Mutating a minibinder against UPF0102 protein CWE09_08015

The target was UPF0102 protein CWE09_08015 from Aliidiomarina.

Target sequence: MNTRSTGTFYENKAESYLCRQGLTLVERNFRLSGGEIDLIMRDQEFWVFVEVKYRADSSTEHPLGQIRHTQLSRIKRSAKVYLYSKGLSEYLTPCRFDVVAITAYPADIIWLPNAF

Starting sequence of the 90-residue minibinder: MSEQIASDFSTFARAASGNPKLYEEFKRLAKRALKVAEKLSEKDQEAVARYLAAMARMVKRKGLSDEQLEFIADSIENMVDALEEEARRQ

Structure prediction before any mutation:
């Protein structure tokens, strides 16, 4: 499985996991110049913007430590654009930013709601 | 409407009670939010109330860390800033 296929595979795993938790998928891989959101989901009234992280094993740092601050800023900026495109107020629309970290060995999925 | 807003901020402050800085931040935001809400249309007051209720429900259902609560406070502050700016233009 190549690097691109690996990323898609883990994004699909994260989506399936979150759907089992009661969230509903809205969109995959929302792209802008300068930013991308892996998954956009709904949890009741919340718009949930999800960053999916993959790591080969659990020997590395906490999952949030693997996300650079510039990446987080880009995700937040992309979410504002997305909400605007839906005619939604970025200030009055309940939204949150979640992380799903998937570890291959040992196999594990960690969901960090409202992680950033 | 203002009773519900105050109640939701009480929820935030209780969740932050172990962190005095964050606790006081939520109390300060409550004062600002209640004041700006008086200047809003009925439709916008309802939108603010729905927004805060959604945040309060999330806080009640989950054991959030101080860092996660800080992100909630930042989001609420951004809302209040925007509403205060809008109110000055009217």
């Amino acid at each position: 499985m190549n690097t691109r296929s690996t990323g898609t595979f883990y994004e699909n795993k994260a989506e399936s996991y979150l759907c089992r938790q009661g969230l509903t998928l809205v969109e995959r891989n929302f792209r802008l110049s300068g930013g991308e959101i892996d998954l956009i989901m709904r949890d009741q009234e919340f718009w949930v913007f999800v960053e999916v992280k993959y790591r080969a094993d659990s020997s590395t740092e906490h999952p949030l430590g693997q996300i650079r601050h510039t990446q987080l800023s880009r995700i937040k900026r992309s979410a504002k654009v997305y909400l605007y495109s839906k005619g939604l107020s970025e200030y009055l629309t309940p939204c949150r930013f979640d992380v799903v970290a998937i570890t291959a060995y040992p196999a594990d999925i960690i969901w960090l709601p409202n992680a950033f | 409407m203002s009773e519900q807003i105050a109640s939701d901020f009480s929820t935030f402050a209780r969740a932050a009670s172990g962190n005095p800085k964050l606790y006081e931040e939520f109390k300060r935001l409550a004062k600002r939010a209640l004041k700006v809400a008086e200047k809003l249309s009925e439709k916008d007051q309802e939108a603010v109330a729905r927004y805060l209720a959604a945040m309060a429900r999330m806080v009640k259902r989950k054991g959030l860390s101080d860092e996660q609560l800080e992100f909630i406070a930042d989001s609420i502050e951004n809302m209040v800033d925007a509403l205060e700016e809008e109110a000055r233009r009217q």

All structures and binding outcomes described here were computed, and none was measured in an experiment.

Step 1 made the mutations I72A and M79E in helix 4 of the starting binder, and the variant ranked far lower. I72 had only grazed target N114, whereas M79 had packed against target Y91 and L92. The variant could not be placed reliably on the target. A charged glutamate is probably a poor partner for those two hydrophobic side chains, but the loss could not be assigned to either mutation alone.

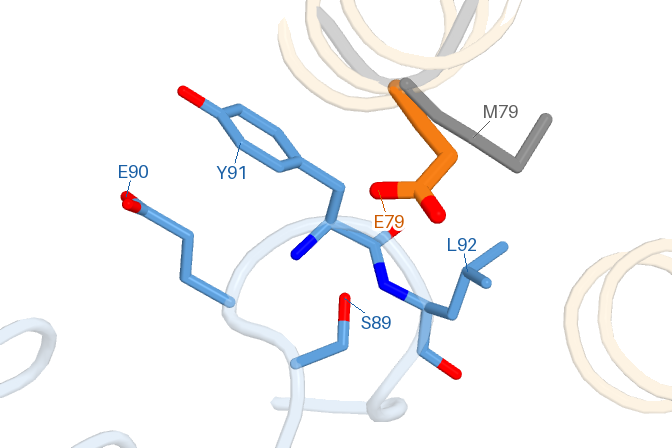
M79E, laid onto the earlier design's pose, with the old side chain in gray, the new one in orange and target S89, E90, Y91 and L92 in blue. Here and below, any dashes link polar atoms that lie close in one sampled model; some don't hold up in repeat predictions, and the text doesn't count them.

Step 2 made F71N, also in helix 4, and the modelled interface improved. The phenylalanine had rested against target A115 and F116. Asparagine kept the contact with F116 and formed a hydrogen bond to the backbone of target N114. Exposed backbone in a loop offers polar groups that an amide can pair with and a phenyl ring cannot, which may explain the gain. This variant became the working design.

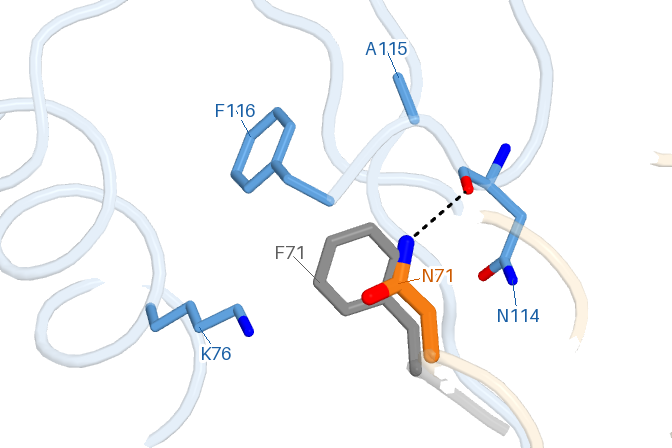
F71N with target K76, N114, A115 and F116.

In step 3, Y51I in helix 3 gave a poorer predicted binder than the working design. Tyrosine and isoleucine both lay against target L92, T93 and P94, so the contacts alone did not explain the drop. The shorter, branched side chain may have reached across this loop less well.

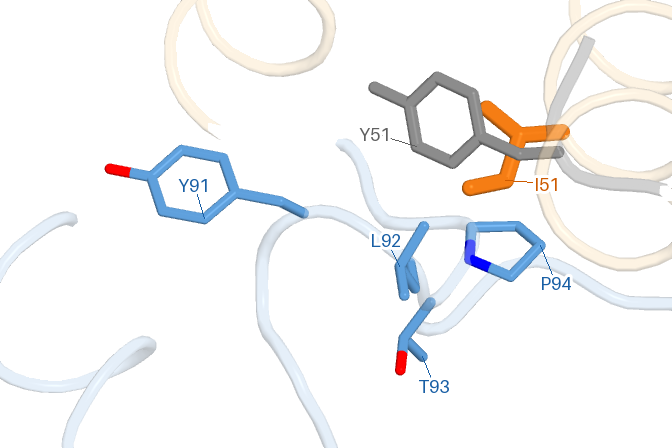
Y51I with target Y91, L92, T93 and P94.

Step 4 combined Y51L with M79F and came out far behind in the prediction. Binder Y51 had covered target L92, T93 and P94, and binder M79 had also leaned on L92. No dependable bound arrangement emerged for the variant. Reshaping two side chains around the same target leucine may have spoiled the fit even though both remained hydrophobic, but their separate effects were unknown.

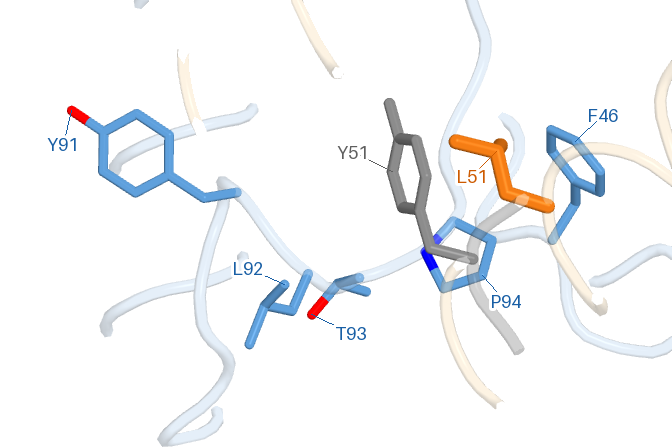
Y51L with target F46, Y91, L92, T93 and P94.

A54V in helix 3, the mutation of step 5, was predicted to be damaging. Alanine had nestled among target E45, F46 and P94, and valine met the same residues. Its extra methyl groups found no new partner and may have crowded a tight spot. Valine also favors a helix less than alanine does.

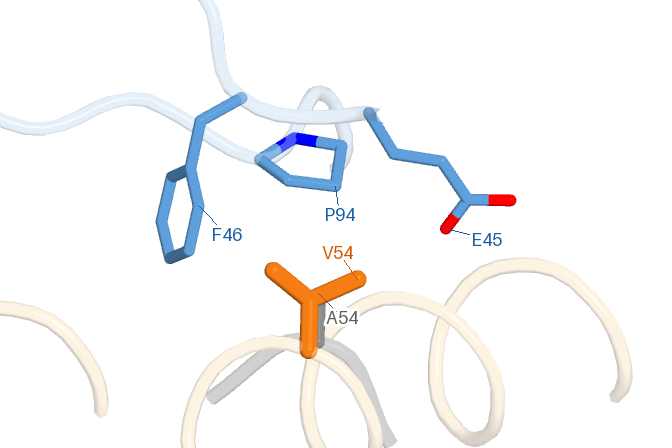
A54V with target E45, F46 and P94.

Step 6 introduced Q68E in helix 4, and the design ranked lower. The glutamine had made a hydrogen bond to the backbone of target P113, while its own backbone bonded to target N114. Glutamate only brushed these residues. Although the two side chains have nearly the same shape, glutamate cannot donate a hydrogen bond to a backbone carbonyl, a likely reason for the loss.

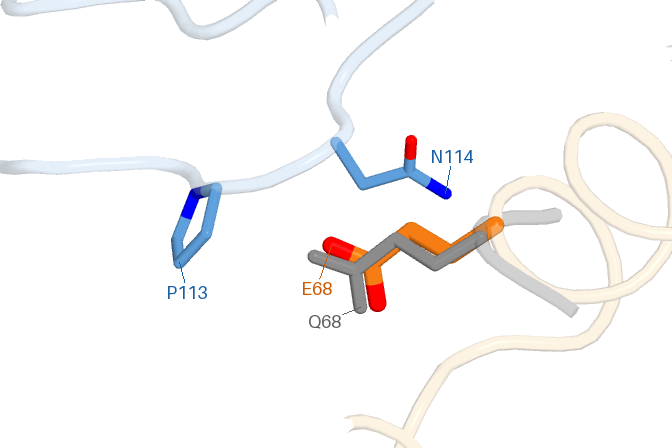
Q68E with target P113 and N114.

In step 7, M58V in helix 3 was predicted to be tolerated, ranking about level with the working design. Methionine had reached target F46 and N114, and the shorter valine reached only F46. Hydrophobic contact with that ring appeared sufficient to hold the ranking. With no gain, the mutation was not carried forward.

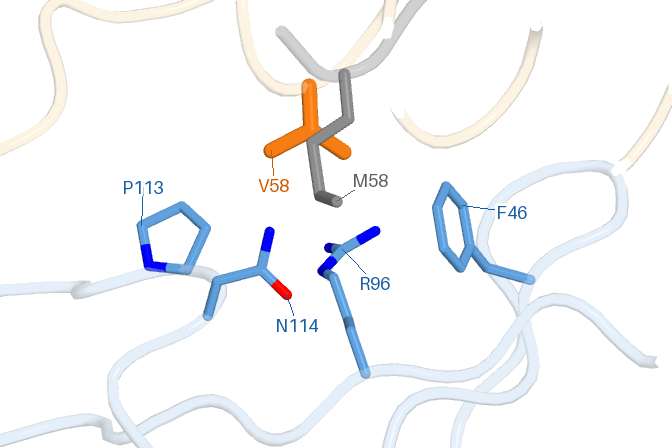
M58V with target F46, R96, P113 and N114.

Step 8 tried A54K, which made a far poorer predicted binder. Alanine had fitted against target E45, F46 and P94, but the lysine variant had no trustworthy placement. A lysine might in principle pair with E45, yet the result suggested that there was no room for so long a side chain.

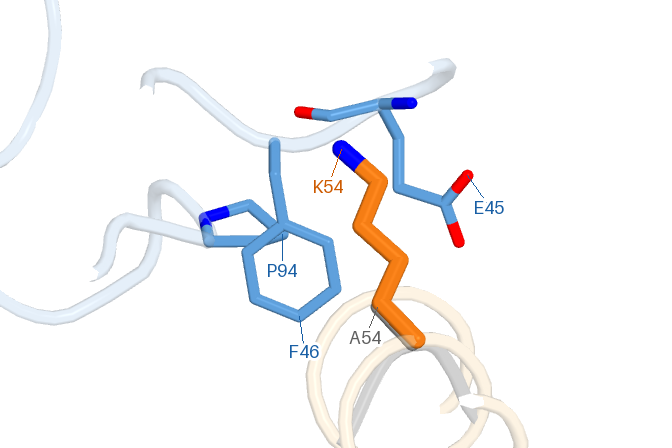
A54K, laid onto the earlier design's pose, with target E45, F46 and P94.

Step 9 paired M58L in helix 3 with N78M in helix 4, and the design came out far ahead in the prediction. Leucine retained the contacts with target F46 and N114 and added one with target R96. Binder position 78 merely traded a glancing touch on target Y91 for one on target K80. The contacts hinted that leucine filled its site more snugly, although neither mutation was tested alone. Both joined F71N in the working design.

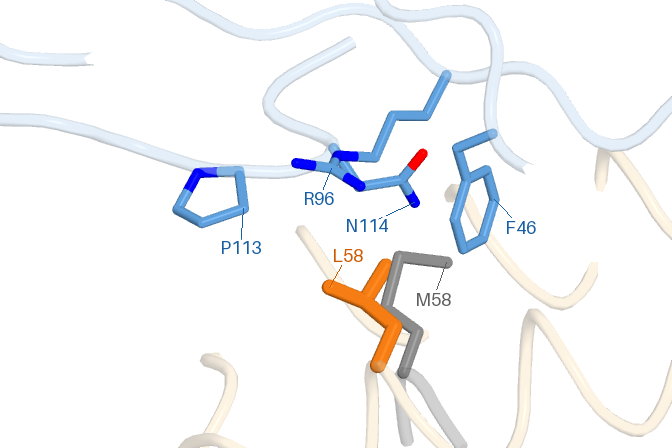
M58L with target F46, R96, P113 and N114.

With M79W in step 10, the modelled interface deteriorated sharply. Methionine had lain against target Y91 and L92. Tryptophan stayed on Y91 and hydrogen-bonded to its backbone, but left L92. Elsewhere, binder I72 gained contact with target N114, while binder Y51 lost target L92 and T93 and binder Q68 lost its backbone hydrogen bond to N114. The bulky ring seemed to shift the binder, costing more across the interface than it earned locally.

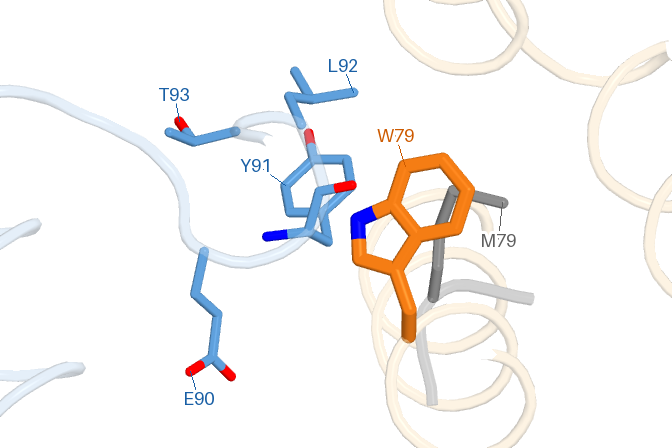
M79W with target E90, Y91, L92 and T93.

Step 11, A54G, was predicted to be severely damaging. Without the methyl group, this position lost target P94 and scarcely reached target E45 and F46. Binder Y51 came away from target L92 and T93, and binder L58 exchanged target F46 for P113. Alanine therefore seemed to fill a small space that kept its neighbors seated, and glycine's flexibility may also have loosened the helix.

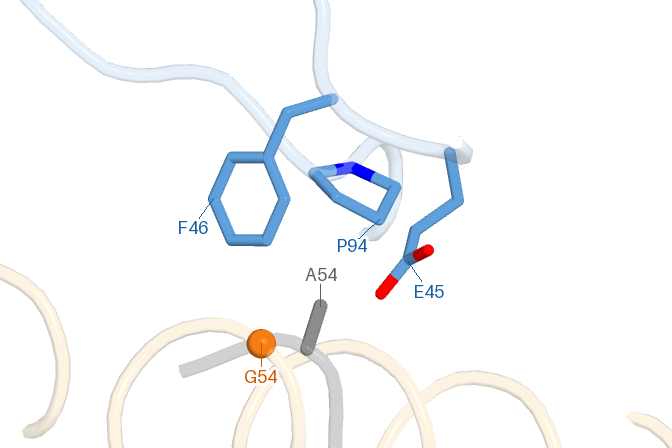
A54G with target E45, F46 and P94.

Step 12 made R61K in helix 3, which left the ranking essentially unchanged. Arginine had formed a salt bridge with target D43 while sitting near the positive charge of target R96. Lysine made no lasting contact. Losing an attraction and a repulsion together may have evened out, and R61 stayed in the working design.

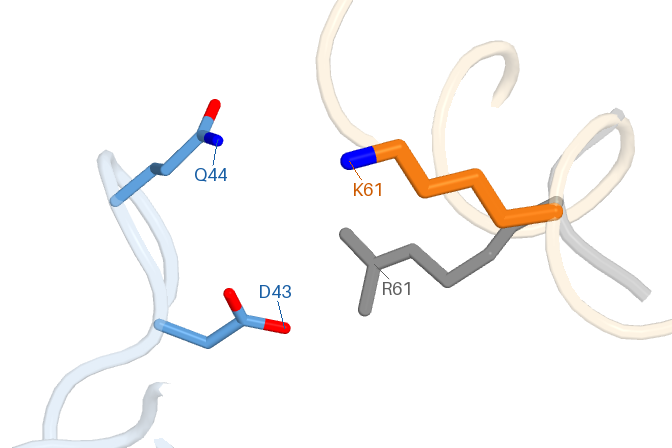
R61K with target D43 and Q44.

M78S, in step 13, was predicted to be tolerated, with no gain. Methionine had just skimmed target K80, and serine settled against target Y91. A large hydrophobic side chain thus seemed unnecessary here, which supported, without proving, the idea that M58L had driven the gain in step 9. The working design kept M78.

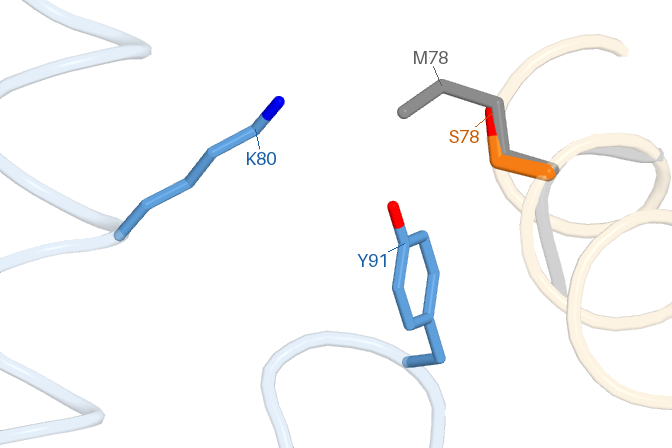
M78S with target K80 and Y91.

Step 14 combined A54S with L83K in helix 4 and came out about even in the prediction. Serine preserved alanine's packing against target E45, F46 and P94 and added a hydrogen bond to E45. Lysine touched target L92 as leucine had, presumably through the hydrocarbon part of its side chain. Serine was apparently small enough for the site, but neither mutation was adopted.

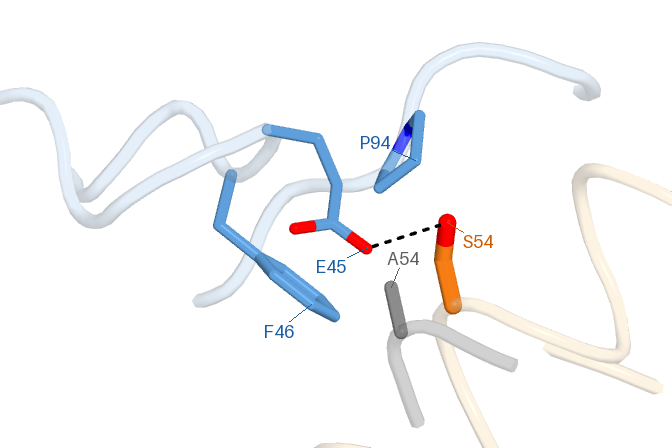
A54S with target E45, F46 and P94.

In step 15, K62F in the loop after helix 3 was predicted to be advantageous. Lysine had found no stable partner on the target, whereas phenylalanine packed against target W111 and P113. Aromatic rings sit well against both tryptophan and proline, so the gain probably came from extending the interface over this nonpolar patch. K62F was carried into the working design.

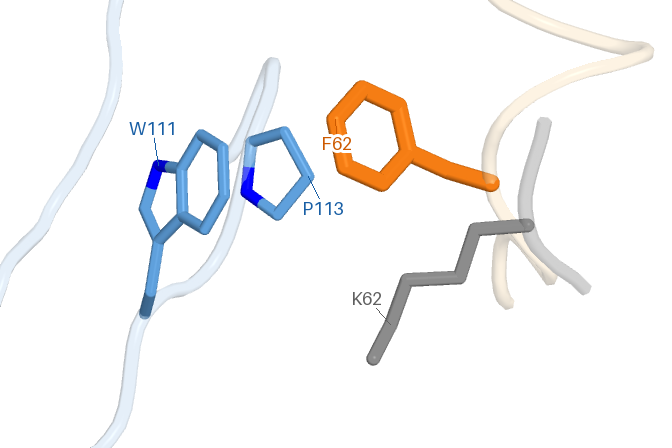
K62F with target W111 and P113.

Step 16 put A54P and R57L together in helix 3, and the variant ranked far lower. Binder A54 had been tucked against target E45, F46 and P94, and binder R57 had formed a salt bridge with E45. The variant yielded no convincing complex. Proline tends to break a helix and leucine cannot pair with a charge, so either mutation or both could have been responsible.

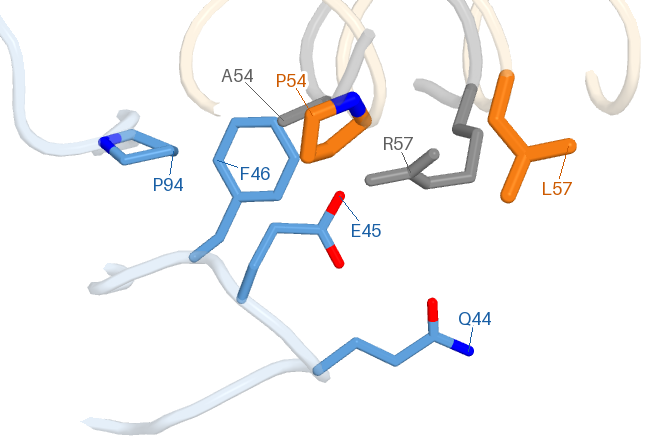
A54P and R57L, laid onto the earlier design's pose, with target Q44, E45, F46 and P94.

A37V in helix 2, tried in step 17, was neutral in the prediction. Neither alanine nor valine engaged the target consistently, so the added bulk had no evident way to help. The mutation was not kept.

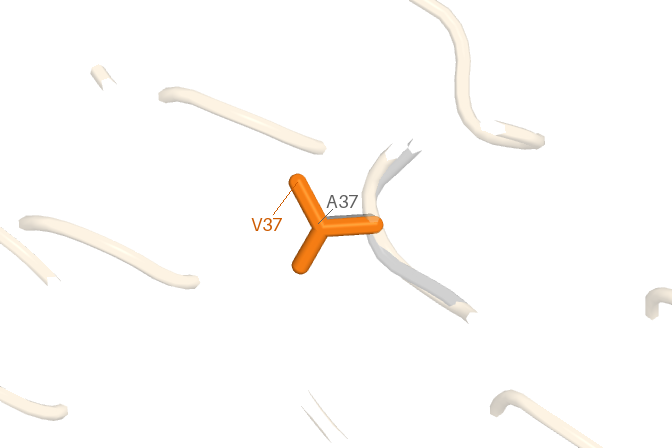
A37V, with no target residue close enough to be drawn.

Step 18 made Y51K along with E70Q in helix 4, and the pair was predicted to be tolerated, ranking about the same. Lysine kept tyrosine's contacts with target L92 and P94, gave up T93 and hydrogen-bonded to the backbone of target Y91. Binder M55 lost its contact with target F46, and binder position 70 had no persistent contact before or after. Unlike isoleucine, lysine shares tyrosine's long reach and polar tip, which may matter more here than a ring. The working design stayed as it was.

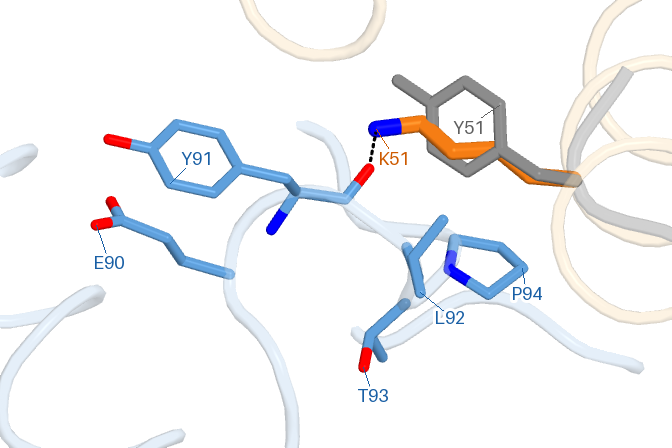
Y51K with target E90, Y91, L92, T93 and P94.

Step 19 made K35A in helix 2, with no appreciable change in rank. Neither residue held a contact with the target, consistent with a position outside the interface, and the mutation was left out.

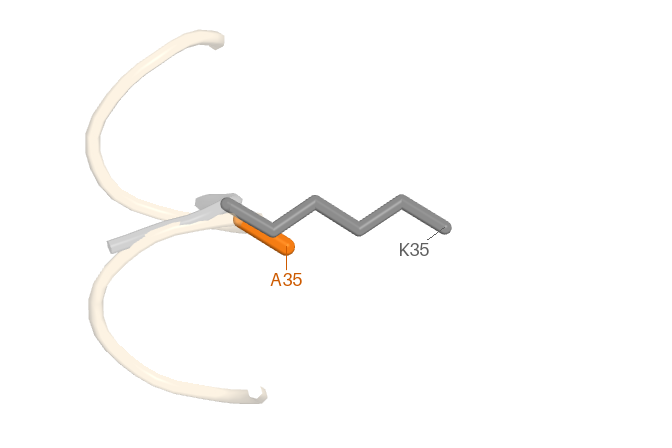
K35A, with no target residue near enough to be shown.

The best design overall was the working design from step 15, which carried M58L, K62F, F71N and N78M. It was a far better predicted binder than the starting design, and its interface was modelled with confidence.

Final sequence: MSEQIASDFSTFARAASGNPKLYEEFKRLAKRALKVAEKLSEKDQEAVARYLAAMARLVKRFGLSDEQLENIADSIEMMVDALEEEARRQ

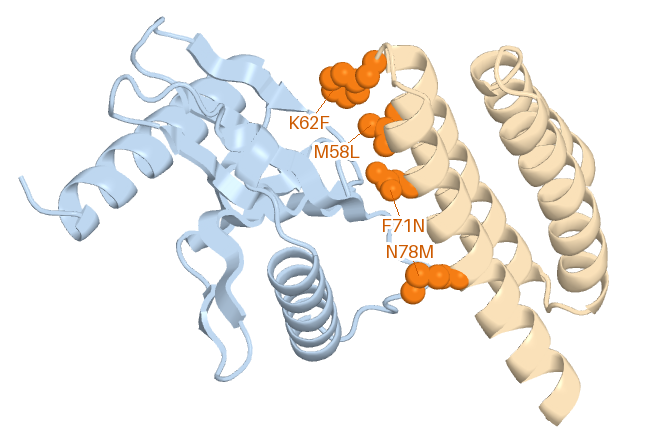
The whole final complex, with the target in pale blue, the binder in pale orange and the side chains that differ from the start as orange spheres.

For this target, the predictions favored closely fitted packing from binder helices 3 and 4. Binder position 54 needed a small side chain against target E45, F46 and P94, with alanine suitable and serine tolerated. Beside it, binder M55 and L58 covered target F46, and an aromatic ring at binder position 62 extended the interface to target W111 and P113. The target loop from Y91 to P94 was best served by methionine at binder position 79 and a long side chain, tyrosine or perhaps lysine, at 51. Binder M78 and A82 also lay against target Y91 in the final model, though position 78 accepted serine.

The favored polar contacts were amides at binder positions 68 and 71, hydrogen-bonded to the target backbone from P113 to A115. Binder R57 and R61 formed salt bridges with target E45 and D43, respectively, although R61 was replaceable by lysine and R57 was never changed alone. The predictions argued against glycine, valine or lysine at binder position 54, isoleucine at 51, glutamate at 68 and tryptophan at 79. Proline at 54, leucine at 51 or 57, alanine at 72, and glutamate or phenylalanine at 79 were also suspect, but each was seen only alongside a second mutation.